# An antibody interface with YbeY

The target is YbeY, an RNase involved in ribosomal RNA maturation, from Candidatus Roizmanbacteria. Its binding site combines a largely hydrophobic strand surface, a neighboring helix, and loops that mix acidic and nonpolar side chains.

The target sequence, which may be one domain of the protein: MINIISPSRYKVNRKQIRSFVTDILDLNKIILQEPLNIVFIGRTKMRSITAQYKNEKVALPILSFKYNDPIHPLFGELIICYPQVILLAAERNKTVYQTLKQLLDHGIKNLINN

The starting binder, an antibody Fv: VH: QVQLQESGPGLVKPSETLSLTCTVSGFSMKGNAFHWVRQAPGKGLEWLGVINSKGETAYNTPFTSRLTISVDTSKNQFSLKLSSVTAADTAVYYCARLSDGDENHWGQGTLVTVSS VL: EIVLTQSPDFQSVTPKEKVTITCRASQSVLLHLHWYQQKPDQSPKLLIKHADILESGIPSRFSGSGSGTDFTLTINSLEAEDAATYYCQQSVTSRSTFGQGTKLEIK

Backbone model:
């Protein structure tokens, strides 16, 4: 129940992302009743969303959305700005993979804590 | 193969109750939400409501007093009852599985005519 | 309540032309905006999900864009078979609403 949504221009390892998300959920004892979306977007879209929800005109690397409607089709959603993941990886001297794992961990913990 | 199929009477008299059933095949109803959508002749799509496999519902506001959606997971079915119908309720009725991150499926639709 | 307003309501178009249809949401739907095509006597058919992801089997002349409140469906080089009614649909809430529709006809 992990949906990965990405444009073809982003070379994401879907199997690896599912493994990260599954491990994080298991460690936090979360059993999904509805799907969790992992969505990859560019800077322009992220900047637009950040402005609407955080009153900041910047492209954050990740946003977390928990839906409180009990019949909503999603458990929650992590929206990830792929270009910002690449930038953050370079700044931290880490692989894109390591950086993405850290962002997913942070994002899922935010969903759990609302 | 996933299929949704509407069934029920095609003709309903004014003031009576319109009753339709949607039969789901090819997948489990658990973890899914199921919708009723209608379309009056020559008009657009109108969302009526949603039910999950636990029986929890949400209805479009104008229909809250007349609409009941129910589910029977043992029969792989969910249903619609719309009371006190008028000619304005004449439409093609669709059942659908609408998911934001998974397969979307529509029934073929069934025309219900409200006429004396 | 989230209201989706499409533009135009109707357009008569020549084959091979570029067609643009817009959808405006009364409040943010994030990326949860989907486009459907409906031909007479048929169920709606999903074209584009999550604003800009093309559904499997849909021709590449269809594309989508937008986020938040403003969304666009584009048909590059219109084909005769694209004569249909097009709907946007939001799923950011459990109350899944549709735009009023845009009818395209071939000149």
């Amino acid at each position: 129940m992990i949906n990965i949504i990405s444009p073809s221009r982003y070379k994401v390892n879907r199997k690896q992302i599912r493994s990260f998300v599954t491990d994080i959920l298991d460690l936090n004892k979360i059993i999904l009743q509805e799907p969790l979306n992992i969505v990859f977007i560019g800077r322009t879209k992220m900047r637009s969303i950040t402005a609407q929800y955080k009153n900041e005109k910047v492209a954050l690397p990740i946003l977390s959305f928990k839906y409180n409607d009990p019949i909503h089709p999603l458990f929650g959603e992590l929206i990830i700005c792929y270009p910002q993941v690449i930038l953050l990886a370079a700044e931290r001297n880490k692989t894109v993979y390591q950086t993405l794992k850290q962002l997913l961990d942070h994002g899922i913990k935010n969903l759990i804590n609302n | 193969q996933v299929q949704l199929q509407e069934s029920g009477p095609g003709l309903v008299k004014p003031s009576e109750t319109l009753s339709l059933t949607c039969t789901v095949s090819g997948f489990s109803m658990k973890g899914n939400a199921f919708h009723w959508v209608r379309q009056a002749p020559g008009k657009g799509l109108e969302w009526l409501g949603v039910i999950n496999s636990k029986g929890e519902t949400a209805y479009n506001t104008p229909f809250t007093s007349r609409l009941t959606i129910s589910v029977d997971t043992s029969k792989n079915q969910f249903s619609l009852k719309l009371s006190s119908v008028t000619a304005a309720d004449t439409a093609v009725y669709y059942c659908a599985r609408l998911s934001d991150g998974d397969e979307n499926h529509w029934g073929q639709g069934t025309l219900v005519t409200v006429s004396s | 309540e989230i209201v989706l307003t499409q533009s135009p309501d109707f357009q008569s178009v020549t084959p091979k032309e570029k067609v643009t249809i817009t959808c405006r949401a009364s409040q943010s739907v994030l990326l949860h905006l989907h486009w459907y095509q409906q031909k007479p006597d048929q169920s709606p058919k999903l074209l584009i999900k999550h604003a800009d992801i093309l559904e499997s089997g849909i021709p590449s002349r269809f594309s989508g864009s937008g986020s938040g409140t403003d969304f666009t469906l584009t048909i590059n080089s219109l084909e005769a078979e694209d004569a249909a009614t097009y709907y946007c649909q939001q799923s950011v809430t459990s109350r899944s609403t549709f735009g009023q529709g845009t009818k395209l006809e071939i000149k």

Binder residues are labeled HC for heavy chain or LC for light chain, and residues with neither label belong to the target. Numbering is sequential along each chain shown. None of these antibodies has been made or assayed, so all structures and binding effects are predictions.

## The light chain at the strands, helix and loop edge

The first mutant changes LC H to W at position 32 and LC H to I at position 50, and it is strongly disfavored by the calculation. In the starting design, LC H32 hydrogen bonds to Y67 and E77, while LC H50 rests against I5. The mutant cannot be placed reliably on the target, so its contacts are unknown. Tryptophan may be too bulky for the histidine's polar niche, but either mutation could be responsible.

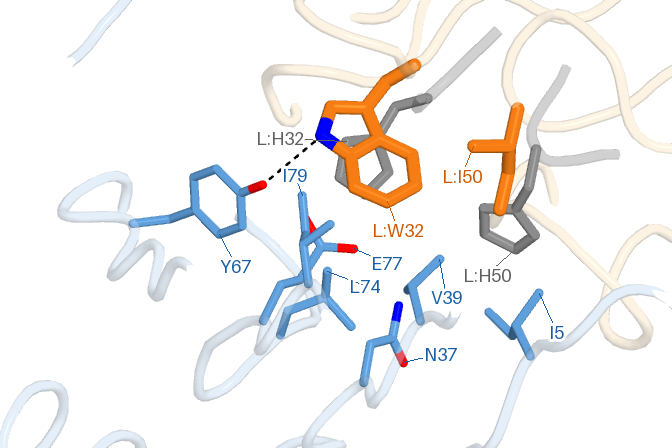
LC H to W at position 32 and LC H to I at position 50, with old side chains in gray, new ones in orange, and target residues including I5, Y67 and E77 in blue. In every panel, a dashed line is a polar contact in that particular model; only those that persist from model to model count as bonds in the text.

Again from the start, LC S to H at position 28 is paired with LC H to Y at position 32. The calculation heavily disfavors the pair. LC S28 originally hydrogen bonds to Q52 and lies against Y53, and no dependable binding geometry emerges for the mutant. Both replacements can form hydrogen bonds, but their greater reach may put the polar groups out of register.

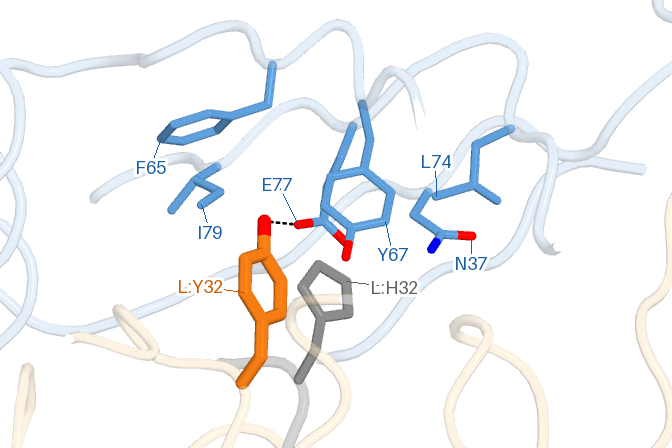
LC H to Y at position 32, near target F65, Y67 and E77.

A single mutation, LC V to K at position 92, is favored. The backbone hydrogen bond to H72 remains, and the lysine adds packing against Y67. Its long hydrocarbon stem plausibly reaches a ring that valine is too short to cover. Elsewhere, contact with I71 passes from HC E56 to HC N52, and HC D100 no longer lies near the like charge of E77. This mutant becomes the best design so far.

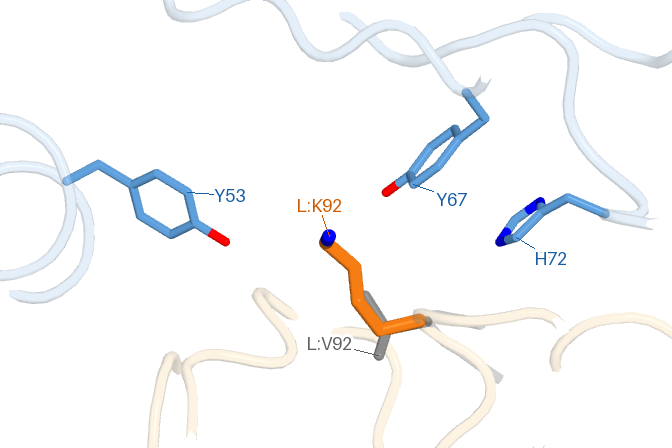
LC V to K at position 92, with target Y53, Y67 and H72.

On that background, LC L to I at position 30 is disfavored. The leucine lies against Y53 and F65, and isoleucine keeps both while adding I49. LC S67 gains a hydrogen bond to S48, but HC D100 again approaches E77. That repulsion, or the awkwardness of branching close to the backbone, may outweigh the added contacts.

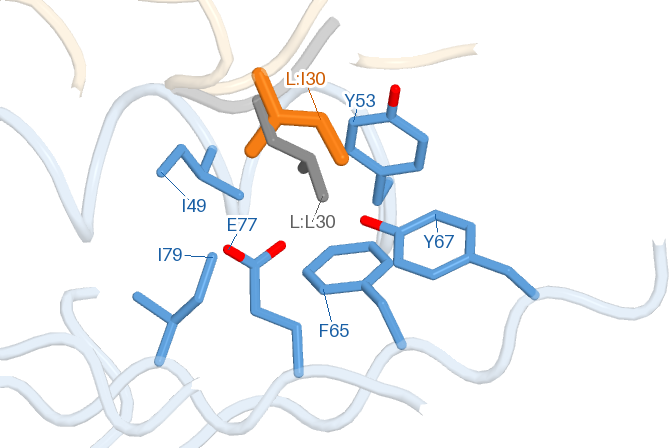
LC L to I at position 30, among target I49, Y53 and F65.

Combining LC S to L at position 28 with LC L to W at position 30 gives a strongly disfavored mutant. No trustworthy model of its complex results. Leucine lacks the hydroxyl that serine offers Q52, and tryptophan may overfill the space beside Y53 and F65. The two effects cannot be separated here.

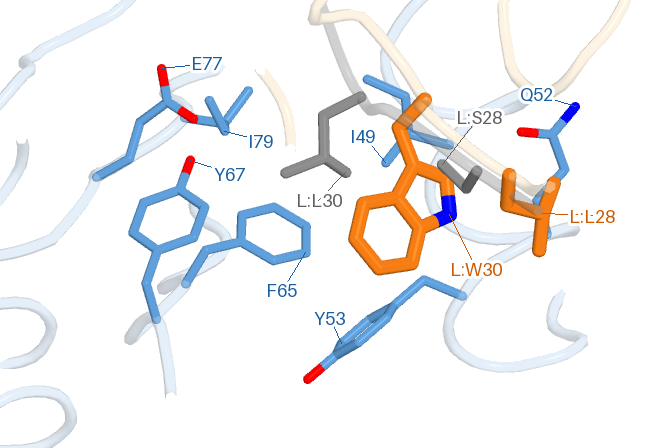
LC S to L at position 28 and LC L to W at position 30, with target Q52, Y53 and F65.

## Around the I71 loop and the K45 helix

The next mutant carries HC A to Y at position 33 and LC T to S at position 93. The calculation strongly favors it, and both mutations join LC K92 in the best design so far. Whereas alanine has no lasting target contact, HC Y33 hydrogen bonds to E34 and lies against I71 and P73. Tyrosine suits such a mixed surface, offering a ring to nonpolar groups and a hydroxyl to the acid.

LC position 93 only grazes H72 with either residue. LC S67 gains a backbone hydrogen bond to S48, LC T69 meets Q52, LC S94 shifts its packing from I71 to H72, and LC H50 leaves I5. The tyrosine offers a plausible explanation, though it is not tested alone.

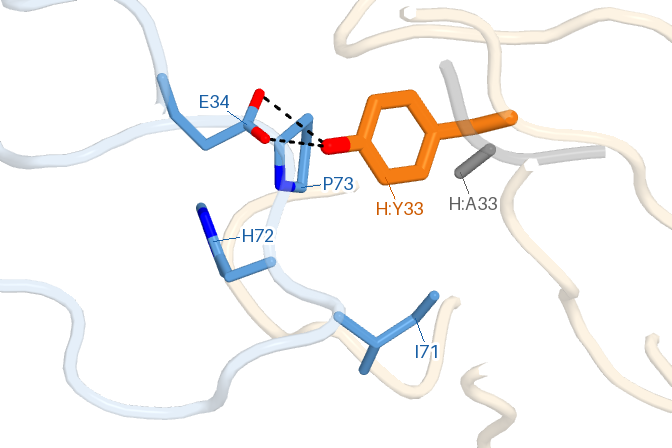
HC A to Y at position 33, with target E34, I71, H72 and P73.

HC N to I at position 52, together with HC S to M at position 99, is disfavored. Isoleucine meets I71 just as asparagine does, and methionine only brushes P73 from a position with no stable contact before. HC Y33 even gains a hydrogen bond to the I71 backbone, so the contacts do not explain the result.

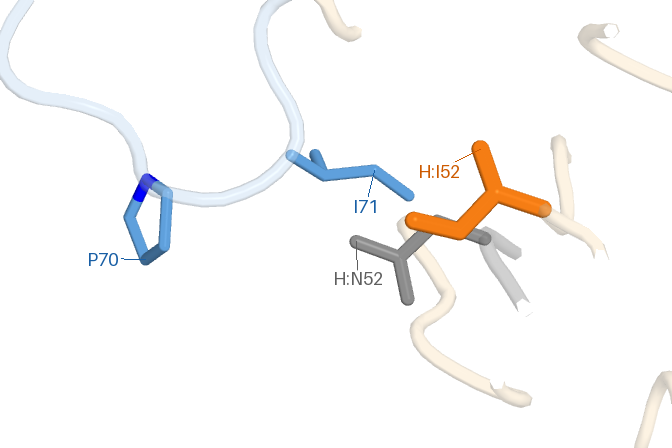
HC N to I at position 52, beside target P70 and I71.

With HC S to G at position 99 and LC L to P at position 31, the design is strongly disfavored. HC position 99 makes no persistent contact either way. LC L31 lies against K45, whereas proline only skims V39 and E77. New contacts appear elsewhere, but LC L30 loses I79, and LC S67 loses I49 and its backbone bond to S48. Glycine loosens a backbone and proline restricts it, so altered loop shapes are a possible cause.

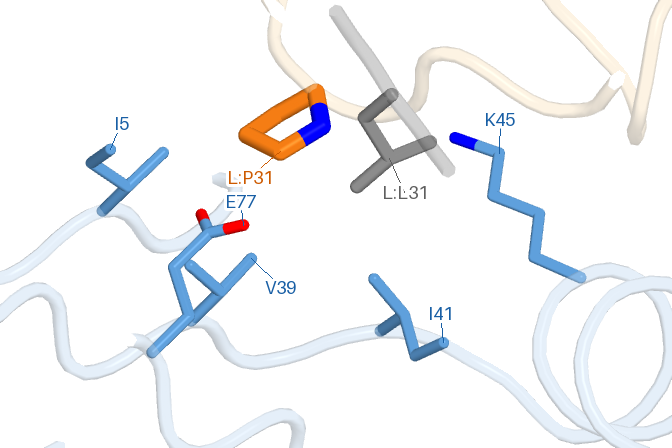
LC L to P at position 31, near target V39, K45 and E77.

Another mutant pairs HC A to N at position 58 with LC L to A at position 31, and the calculation disfavors it. HC A58 hardly reaches I71, while the asparagine hydrogen bonds to D69. Shortening LC L31 removes its packing against K45, and the same LC L30 and LC S67 contacts disappear as in the proline mutant. This recurrence suggests that the leucine helps seat its neighbors on the target.

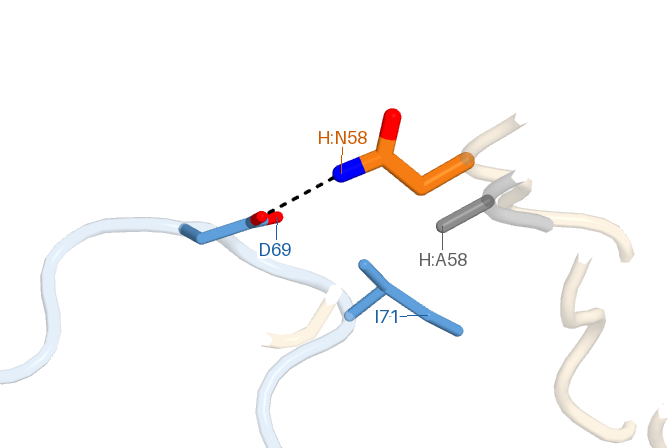
HC A to N at position 58, with target D69 and I71.

HC I to P at position 51 plus LC S to I at position 94 is disfavored by a wide margin. HC I51 has only a glancing contact with I71, while LC S94 hydrogen bonds to D69 and touches H72. The mutant has no reliable docked structure. Proline could distort the support for HC N52, and isoleucine has no hydroxyl for D69, so either might contribute.

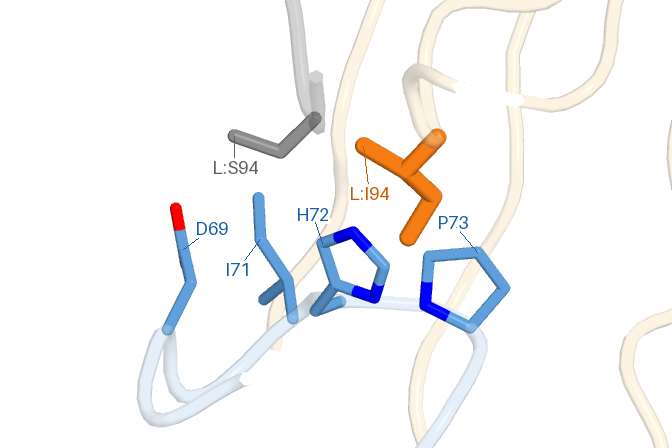
LC S to I at position 94, near target D69, I71 and H72.

## The strand at N3 and the loops at Y67 and E34

Changing HC G to V at position 101 and LC K to F at position 92 is favored by the calculation. Valine rests against N3, where glycine has no consistent contact. Phenylalanine preserves the packing against Y67 and the backbone bond to H72, which suggests that this position needs reach and nonpolar surface more than charge. LC H50 regains I5, while LC L31 loosens from K45 and LC T69 loses a hydrogen bond to Q52. Both mutations enter the best design so far, with their separate shares unknown.

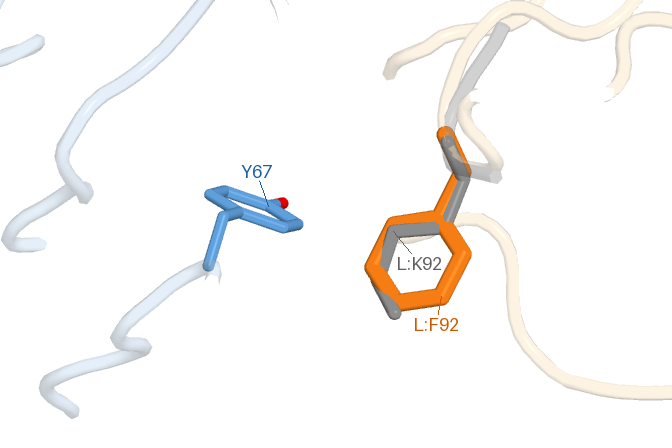
LC K to F at position 92, beside target Y67.

HC E to K at position 56 with HC E to S at position 103 is neither favored nor disfavored, and neither is retained. Lysine touches I71 as glutamate does, and HC position 103 has no regular partner in either form. Both long side chains probably meet I71 through their hydrocarbon stems, leaving the terminal charge with little role.

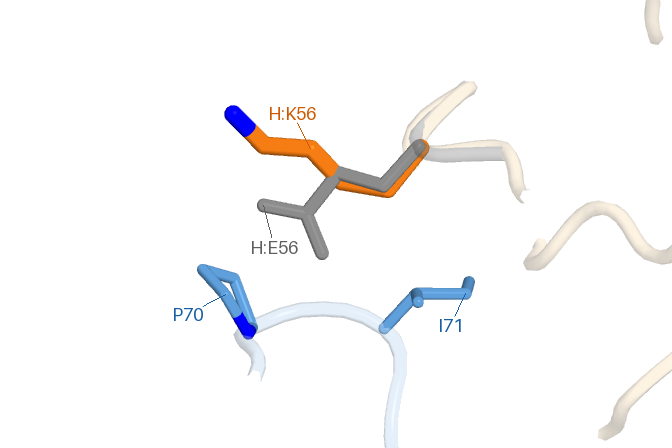
HC E to K at position 56, next to target P70 and I71.

For HC V to A at position 101 combined with LC S to D at position 94, the calculation is strongly unfavorable. Alanine still reaches N3. Aspartate touches D69 and I71, but replaces the serine's hydrogen bond with a negative charge beside D69. Repulsion is a reasonable inference, and both replacements of LC S94 remove a hydrogen bond donor, although neither is tested alone.

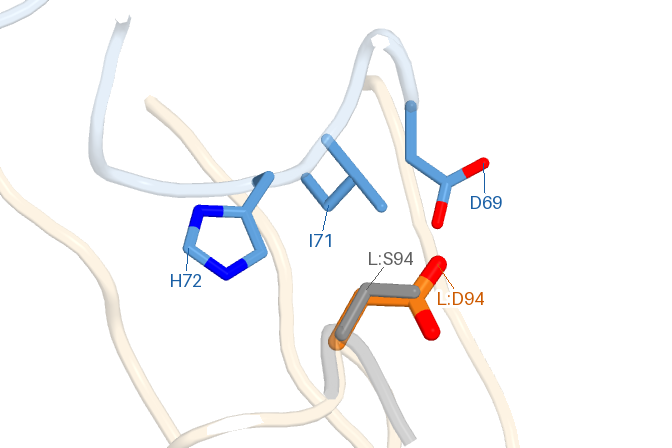
LC S to D at position 94, with target D69, I71 and H72.

A mutant with HC Y to L at position 33 and LC H to Y at position 50 is heavily disfavored. Leucine retains P73 but gives up I71 and the bond to E34, while LC Y50 meets I5 as histidine does. HC N52 also loses I71, and LC S94 loses H72. Like the original alanine, leucine lacks a ring and a hydroxyl, which may matter here, though the LC mutation could share the cost.

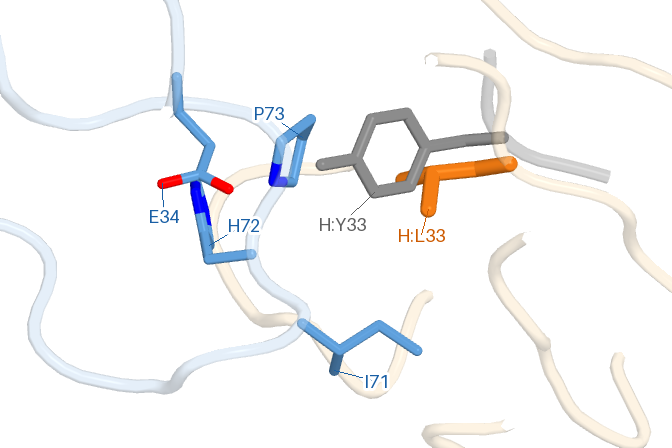
HC Y to L at position 33, near target E34, I71 and P73.

## Across the strand surface at I5 and E77

HC V to I at position 101 and LC I to L at position 53 leave the prediction essentially unchanged, so the best design so far stands. Before and after, HC position 101 rests against N3 and LC position 53 only brushes I5. These conservative exchanges apparently present much the same surface.

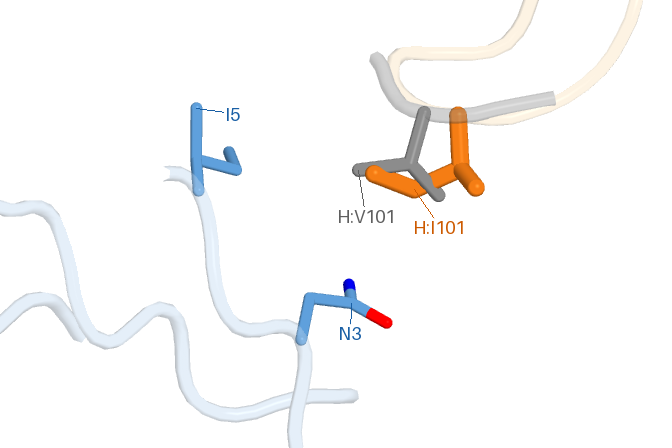
HC V to I at position 101, with target N3 and I5.

Pairing HC D to Q at position 102 with LC H to L at position 32 is strongly disfavored. Neither HC residue holds a target contact. Leucine lies against L74 and E77 but cannot make the histidine's hydrogen bond to E77, and LC S67 loses a bond to S48. Covering a carboxylate without supplying a polar partner is usually costly. Together with the tryptophan and tyrosine mutants, this suggests that both size and polarity matter at LC position 32.

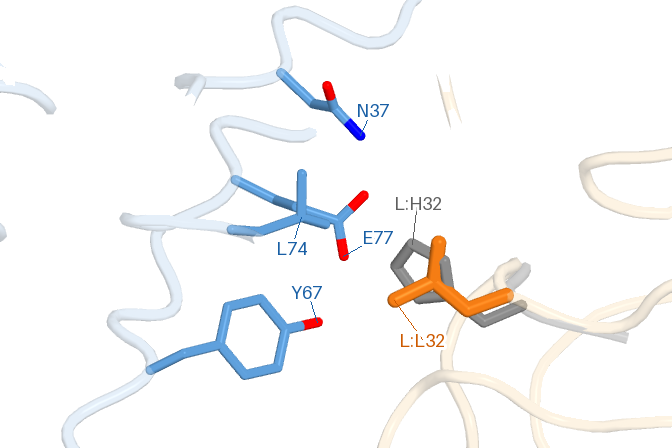
LC H to L at position 32, among target Y67, L74 and E77.

LC L to D at position 31 accompanies LC I to L at position 53 in a mutant that the calculation sharply disfavors. LC L31 lightly touches V39, I41, K45 and I49. Aspartate forms a salt bridge with K45 but also sits near the negative E77. LC position 53 goes from grazing I5 to packing against P7, and HC Y33 loses its bond to E34. Because LC L53 is tolerated in an earlier pairing, suspicion falls on the aspartate, whose salt bridge may not repay placing a charge among nonpolar and acidic neighbors.

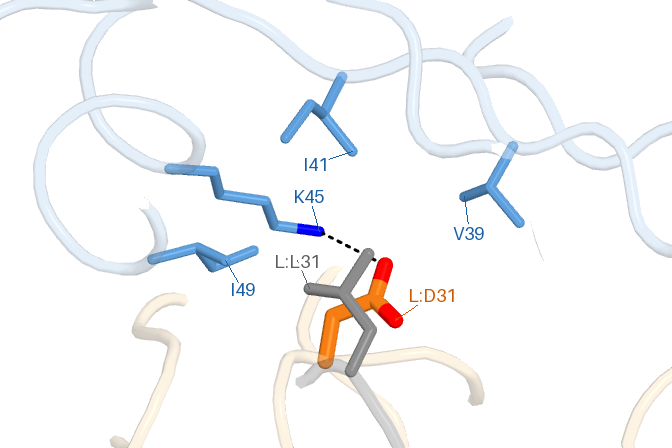
LC L to D at position 31, with target V39, I41, K45 and I49.

## The whole interface

The best design overall carries HC Y33, HC V101, LC F92 and LC S93. It is strongly favored over the start, and its interface is predicted with confidence.

Its sequence: VH: QVQLQESGPGLVKPSETLSLTCTVSGFSMKGNYFHWVRQAPGKGLEWLGVINSKGETAYNTPFTSRLTISVDTSKNQFSLKLSSVTAADTAVYYCARLSDVDENHWGQGTLVTVSS VL: EIVLTQSPDFQSVTPKEKVTITCRASQSVLLHLHWYQQKPDQSPKLLIKHADILESGIPSRFSGSGSGTDFTLTINSLEAEDAATYYCQQSFSSRSTFGQGTKLEIK

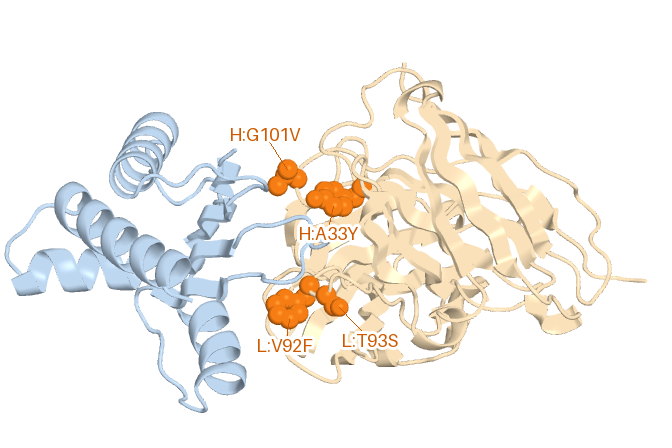
The final complex, with the target in pale blue, the binder in pale orange, and side chains that differ from the start as orange spheres.

At the target's loops, the predictions favor a tyrosine at HC position 33 to span E34, I71 and P73, a long or aromatic side chain at LC position 92 against Y67, and a small hydrogen bond donor at LC position 94 for D69. On the strands, they favor compact, polar LC H32 at E77, LC L30 against F65 and I79, and valine or isoleucine at HC position 101 beside N3. HC D100 bonds to N37 and LC H50 covers I5, while the helix is held by the LC D52 salt bridge to K45 and by framework residues LC S67 and LC T69.

Most of these preferences come from paired mutations and remain inferences. With that limit, the predictions favor keeping LC S28 and LC L31, and avoiding new acids beside D69 or E77, larger rings at LC positions 30 and 32, prolines at LC position 31 or HC position 51, and nonpolar replacements for the side chains that hydrogen bond to the target's carboxylates.